Biochemist: What is the target, and where does the binder sit?

Structural biologist: It is a cupin 2 conserved barrel domain-containing protein from Aspergillaceae, possibly just one domain of it. The site spans several strands and an adjoining loop rich in histidine and proline. Structures and effects on binding are all computed from a model of the interface, not measured.

Biochemist: Here is the target: MLHSIRRSKNTPARLRHASTRRVEGRERMAAETYPIGTRGECERLVRDWGFRNVFTWSDGSNAHYPPHRHGGLTTHLIIRGSMTVTYPEDNASLHGGEVKKETHGVGARVDVPAGKLHEVWMGDGGCEYVIGE

And the starting binder, a 63-residue minibinder: MSFDFSNLTAAEQKKIMEFLMEIMEALKEASGGSDDYSYFYYDIIIFLKMLSSQLQKELDKLE

This is the structural model for those sequences.
Amino acid sequence: MLHSIRRSKNTPARLRHASTRRVEGRERMAAETYPIGTRGECERLVRDWGFRNVFTWSDGSNAHYPPHRHGGLTTHLIIRGSMTVTYPEDNASLHGGEVKKETHGVGARVDVPAGKLHEVWMGDGGCEYVIGE
Amino acid sequence: MSFDFSNLTAAEQKKIMEFLMEIMEALKEASGGSDDYSYFYYDIIIFLKMLSSQLQKELDKLE
Repeated sequence: MLHSIRRSKNTPARLRHASTRRVEGRERMAAETYPIGTRGECERLVRDWGFRNVFTWSDGSNAHYPPHRHGGLTTHLIIRGSMTVTYPEDNASLHGGEVKKETHGVGARVDVPAGKLHEVWMGDGGCEYVIGE
Repeated sequence: MSFDFSNLTAAEQKKIMEFLMEIMEALKEASGGSDDYSYFYYDIIIFLKMLSSQLQKELDKLE
């Protein structure tokens, strides 16, 4: 009895919770979170992604970057604190004018495409991240 | 790209760090939220952050 027990075949509650990952919102893509080791290891990881200029930056509590663009693709690997981003062009065209903010914590990779307008706030504890461009 | 700050005293390096931070804030203000030129100002800000990061690594060795 117990053995016919391929219990795994019938673990609906747990399986459903695990398999009900919503596709909306980037925070639901936790599988994209990277393990954070030393600063040197994180900088090497970002270089291994293909970025040429890689360095670590730290912003203080609630630092704010008003809407802006960069000439090239930039990446941000969060190694401490949190970073919140909104995309005004998406808010206007995809969200009916509603401001959608996405908050990213330690281990998250945040890429901003070349020329994409974005606005950023750092969390109450600030944010430390590896920038790649 | 890396720069060699090792020939400067810690006091000189701290003054340069303060100056870089002042320039970055001035660039943020000059952008005024204008999309037409914000990539110009913020590309320079990223470069100044890189210099500041290199300078901080040298300061950490002195202190």

What does Y39I/F47Y do in the opening round?

Structural biologist: Both are in the binder's second helix, where Y39 rests on the target's R69 and H70, and F47 has no steady partner. The variant is predicted to bind more tightly and becomes the baseline. I39 keeps both contacts, Y47 makes none, and binder Y42 now reaches target H70. An aromatic ring seems unnecessary at 39, though either substitution could explain the gain.

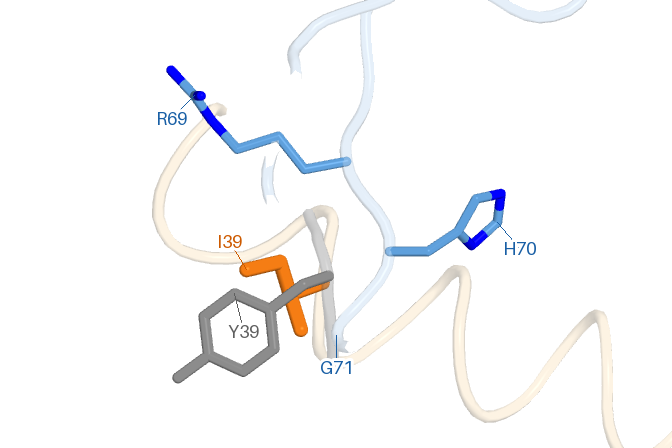
Y39I beside target R69, H70 and G71, with the old side chain gray, the new one orange and target residues blue. Only one of the repeated predictions is pictured each time, with dashes for its possible hydrogen bonds; the text counts only contacts that most of the models share.

Biochemist: What about M21V/D35Q/M50Q?

Structural biologist: M21, in the first helix, touches target W57; loop residue D35 forms a salt bridge with target R69; M50, in the second helix, lies on target F55. Predicted binding is much weaker. V21 and Q50 keep those partners, but Q35 only grazes R69, and the binder shifts, losing contacts through M24, K28 and S38. The missing charge pair is one plausible cause.

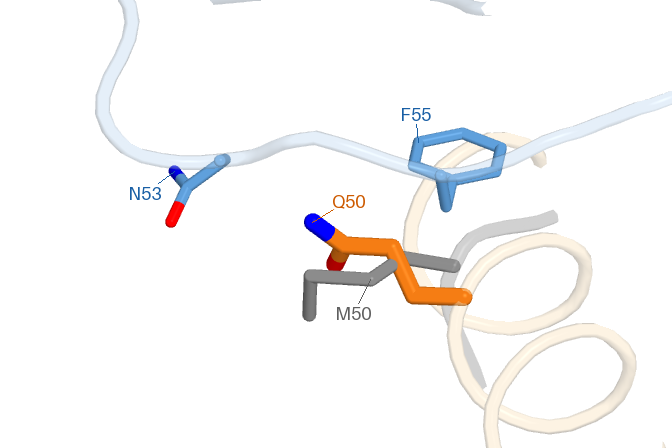
M50Q near target N53 and F55.

Biochemist: And D35E/K49S?

Structural biologist: D35 pairs with target R69, while K49, in the second helix, lies against target F55, W57 and Y65 and hydrogen-bonds to that tyrosine. This variant is predicted to bind far more weakly, with no reliable placement. Glutamate preserves the charge, so I suspect serine, which is too short to span those rings.

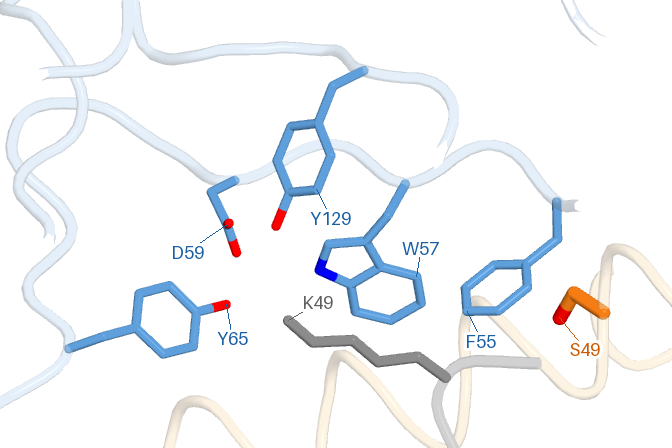
K49S overlaid on the baseline pose, near target F55, W57 and Y65.

Biochemist: What happens with M24K alone?

Structural biologist: M24, in the first helix, contacts target W57. Much weaker binding is predicted, and the binder finds no convincing position. A charge may be poorly accommodated between this helix and the tryptophan.

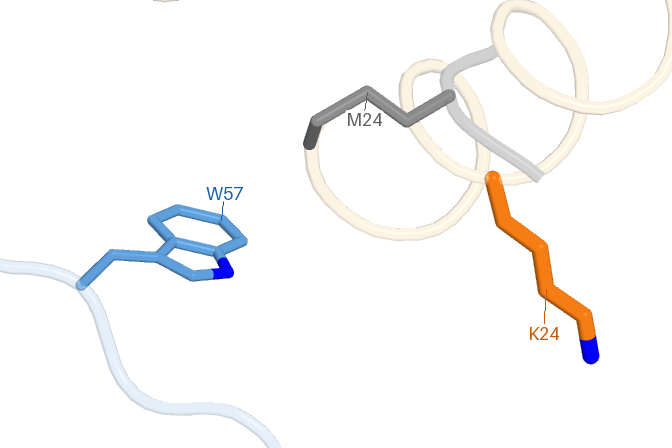
M24K overlaid on the baseline pose, beside target W57.

Biochemist: How about D43F/I46V?

Structural biologist: In the second helix, D43 hydrogen-bonds to the backbone of target G71, and I46 touches target F55. The pair is predicted to bind far more weakly, leaving the pose uncertain. Phenylalanine cannot make that side-chain bond and valine has less reach; either could matter.

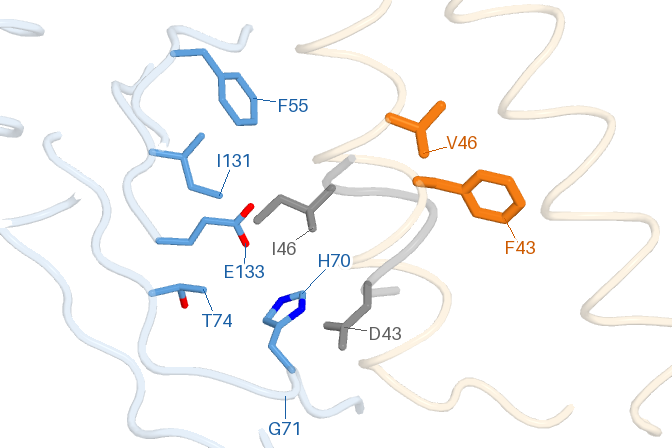
D43F/I46V overlaid on the baseline pose, near target F55, H70 and G71.

Biochemist: Next is Y42W/D43Y/K49R.

Structural biologist: Y42 sits against the target's H68 and H70, D43 bonds to its G71, and K49 covers its F55, W57 and Y65. The prediction is for much weaker binding, without a dependable pose. Enlarging all three side chains may crowd the interface, but I cannot single one out.

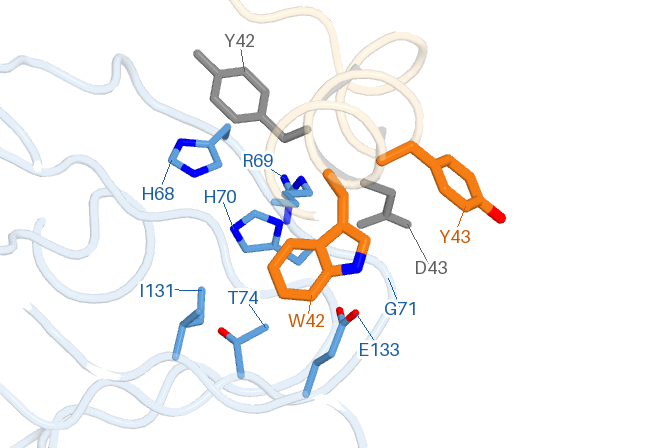
Y42W/D43Y overlaid on the baseline pose, near target H68, H70 and G71.

Biochemist: What does S38A do?

Structural biologist: S38, early in the second helix, touches target H68 and hydrogen-bonds to the backbone of target R69. With alanine, the binder is predicted to bind more weakly. A38 still meets H68, but the bond disappears and the pose moves, suggesting that the hydroxyl helps position the helix.

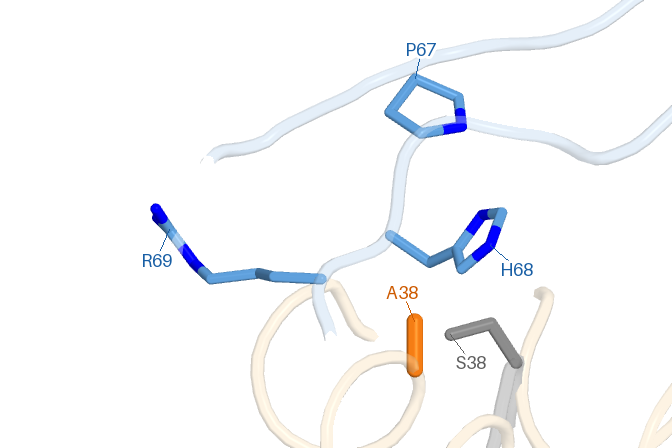
S38A beside target P67, H68 and R69.

Biochemist: And I39V?

Structural biologist: I39 leans on target R69 and H70. Predicted binding is essentially unchanged, so the baseline keeps isoleucine. Valine reaches both partners, and the extra carbon apparently adds little.

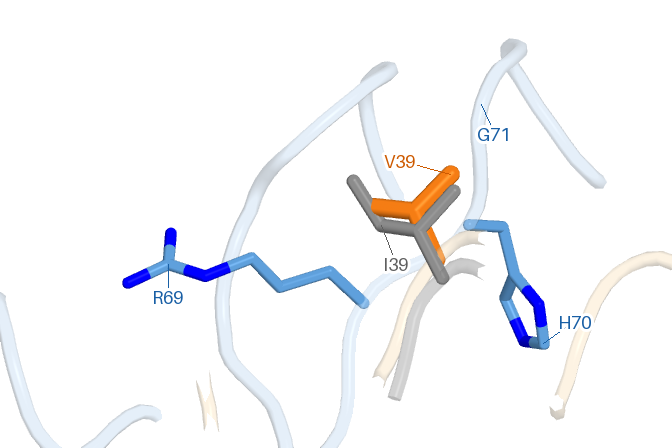
I39V beside target R69, H70 and G71.

Biochemist: What comes of K28I/D43Q?

Structural biologist: K28, in the first helix, hydrogen-bonds to the backbone of target H64, as D43 does to target G71. This combination is predicted to bind much more weakly, and no clear pose emerges. All the variants replacing D43 have fared this way, which hints that a short acidic side chain suits the loop, although each carries other substitutions.

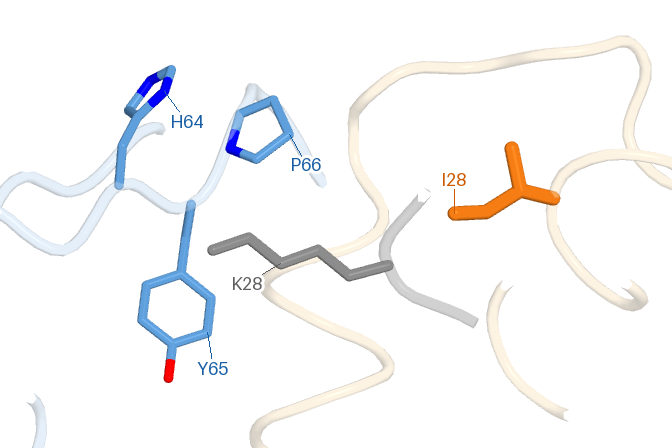
K28I overlaid on the baseline pose, near target H64, Y65 and P66.

Biochemist: Then M1Q?

Structural biologist: M1, at the binder's N-terminus, has no lasting contact with the target. The variant is predicted to bind more tightly and is carried forward. Q1 has none either, so the contacts do not explain the gain.

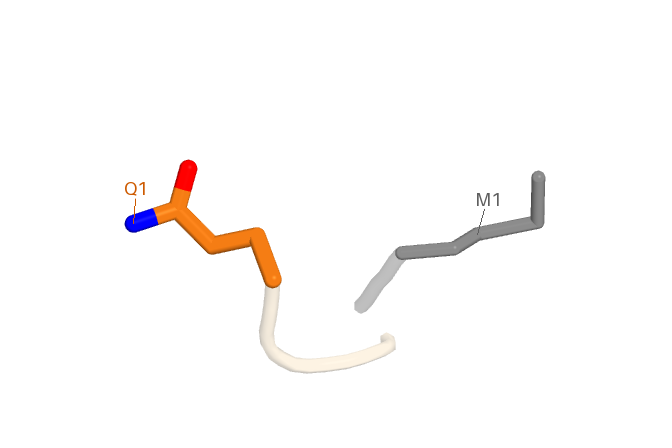
M1Q with the old binder overlaid on the new pose, and no target residue close enough to draw.

Biochemist: How does S38N/Y42W fare?

Structural biologist: Both original residues touch target H68, and S38 also bonds to the backbone of target R69. Far weaker binding is predicted. N38 keeps those interactions and W42 spreads over target Y65, P66 and H68, but the binder's M24, K28 and I39 lose contacts. Two larger residues a helical turn apart may fit poorly together.

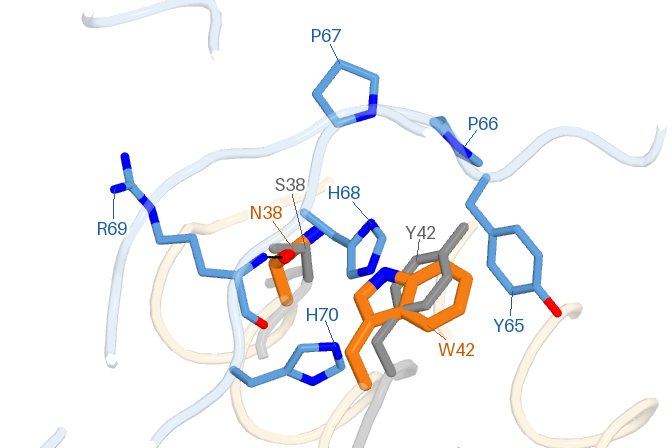
S38N/Y42W along the target segment from Y65 to H70.

Biochemist: What about I46L/M50R?

Structural biologist: I46 contacts target F55 and H70, and M50 target N53 and F55. Together the substitutions are predicted to bind more tightly, giving a new baseline. L46 additionally reaches target I131 and E133. R50 retains methionine's contacts and adds a salt bridge to E133, while binder D43 gains a hydrogen bond to target H70. Fuller packing and the charge pair probably both help.

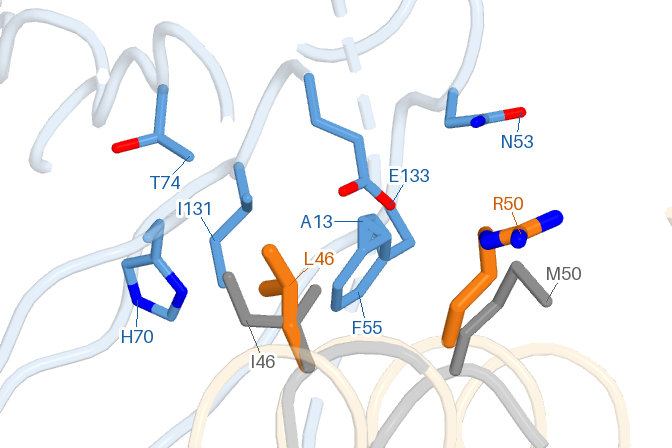
I46L/M50R near target N53, F55, H70, I131 and E133.

Biochemist: And S38Q/S53G/K57D?

Structural biologist: S38 holds the target's R69 backbone. Farther along the helix, S53 touches target F55 and K57 forms a salt bridge with target E43. The result is much weaker predicted binding and no trustworthy pose. Glutamine may be too long, glycine can destabilize a helix, and aspartate would likely repel E43.

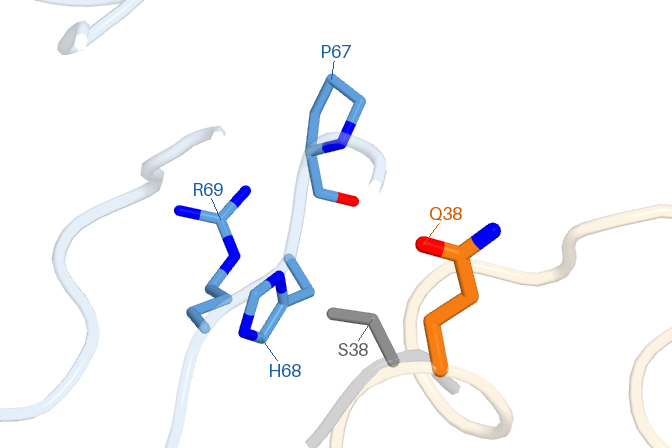
S38Q near target P67, H68 and R69.

Biochemist: What does Y42W/R50T give?

Structural biologist: Y42 rests on target H68; R50 touches target N53 and F55 and pairs with E133. This one is predicted to bind more weakly. W42 again covers Y65, P66 and H68. T50 still touches F55 and hydrogen-bonds to N53, but the salt bridge is gone, which may account for the decline.

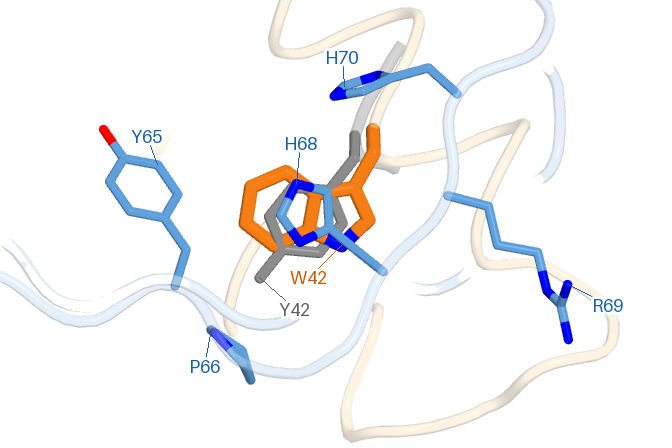
Y42W beside target Y65, P66, H68 and H70.

Biochemist: Next, L48D/K57N?

Structural biologist: L48, in the second helix, has no steady target contact, and K57 pairs with target E43. Binding is predicted to be far weaker. N57 hydrogen-bonds to target R39 instead, D48 finds no partner, and the binder's M21, M24 and K28 lose contacts. Besides the lost salt bridge, a charge at 48 might disturb packing between the binder's helices.

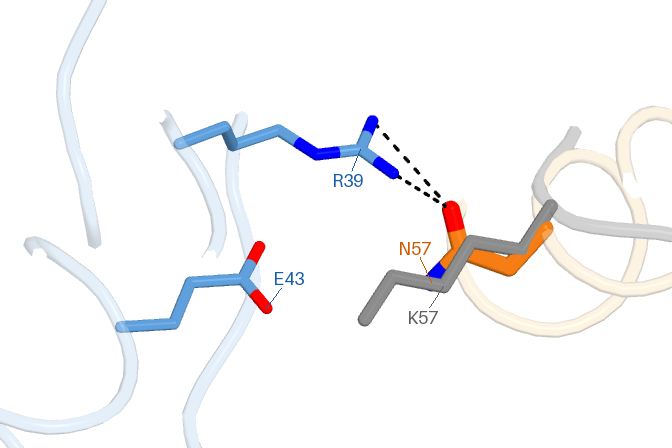
K57N near target R39 and E43.

Biochemist: How about I23E/K28F/Y42W?

Structural biologist: I23, in the first helix, has no regular partner on the target. K28 bonds to the target's H64 backbone and touches its P66, and Y42 lies on its H68. The trio is predicted to bind more tightly and becomes the baseline. E23 makes no steady contact, and F28 rests on P66 without the hydrogen bond. W42 covers Y65, P66 and H68, and adds a backbone hydrogen bond with target H70. Aromatic rings stack well on proline, so F28 and W42 may work together, though neither is isolated. Binder M24 loses its contact with target W57, suggesting that M24K suffered more from the added lysine than from lost packing.

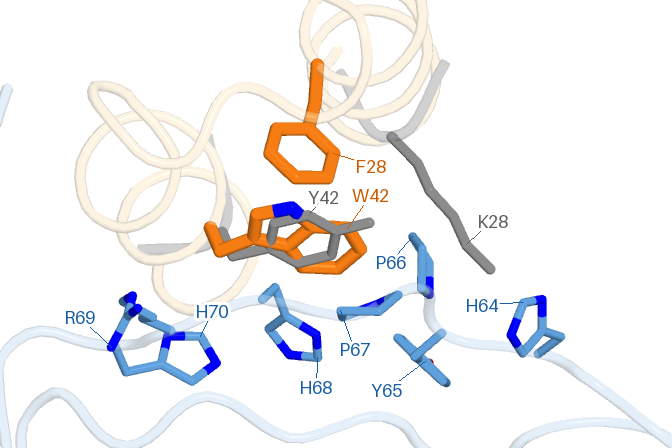
K28F/Y42W along the target segment from H64 to H70.

Biochemist: What happens with G33E/D36P/Y37D?

Structural biologist: All three lie in the binder's connecting loop, without steady target contacts. The variant is predicted to bind much more weakly. D37 just brushes target R69, the pose shifts, and the binder's D35 and S38 both lose their bonds to that arginine. Removing glycine and adding proline probably reshapes the loop that positions them.

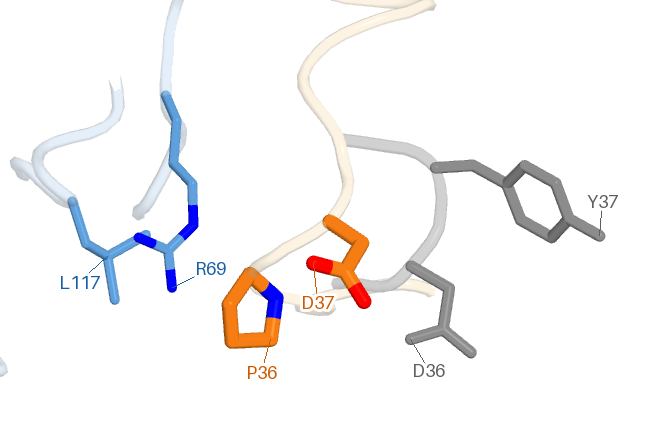
D36P/Y37D near target R69 and L117, with the old binder overlaid on the new pose.

Biochemist: And L20V/S52K?

Structural biologist: L20, in the first helix, makes no persistent target contact; S52, in the second, touches target W57. Weaker binding is predicted. V20 remains without a partner and K52 still meets W57. The binder's F28 and Y37 gain contacts, but M21 leaves W57, and D35 and S38 lose their bonds to target R69. The longer lysine or altered helix packing may be responsible.

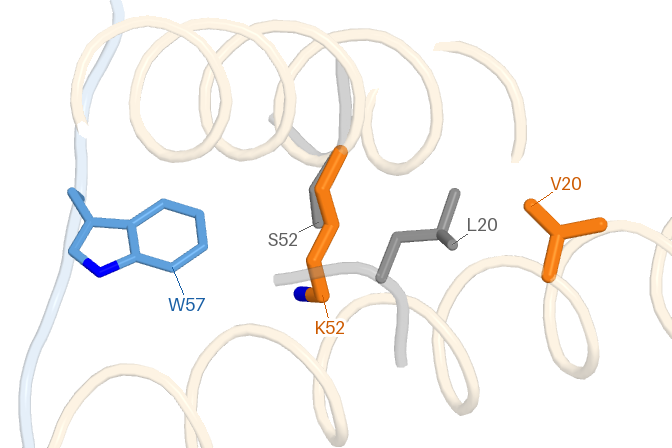
L20V/S52K near target W57.

Biochemist: Which design comes out best overall?

Structural biologist: The baseline carrying M1Q/I23E/K28F/Y39I/Y42W/I46L/F47Y/M50R. It has a confidently modelled interface and is predicted to bind far more tightly than the starting design.

Its sequence is: QSFDFSNLTAAEQKKIMEFLMEEMEALFEASGGSDDYSIFYWDIILYLKRLSSQLQKELDKLE

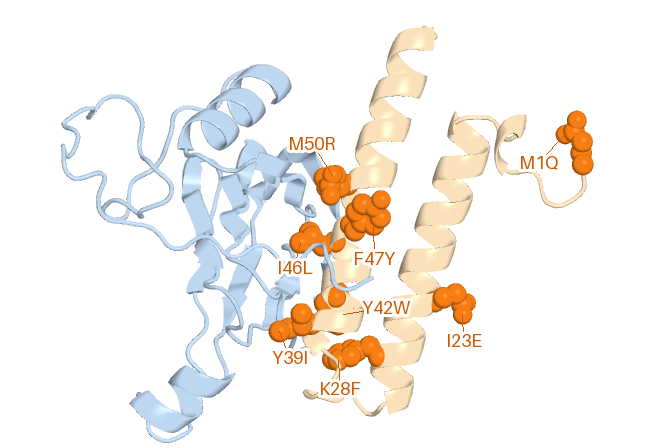
The final complex, with the target pale blue, the binder pale orange and side chains that differ from the start as orange spheres.

Biochemist: So what does this target want from a binder?

Structural biologist: The predictions favor a helix lying across the strands and loop. Against the target's F55, W57 and Y65, they favor the binder's nonpolar M21 and L46, the long K49, and small serines at 52 and 53. Along the target's P66 to G71, they favor aromatic F28 and W42 in combination, isoleucine or valine at 39, and short hydrogen-bonding S38 and D43. The binder's D35, R50 and K57 complement the charges of the target's R69, E133 and E43.

They disfavor lysine at binder position 24 and alanine at 38. Less certainly, because those substitutions come in groups, they disfavor breaking the salt bridges, replacing D43 or K49, enlarging S38 or S52, charging position 48, and remodelling the connecting loop.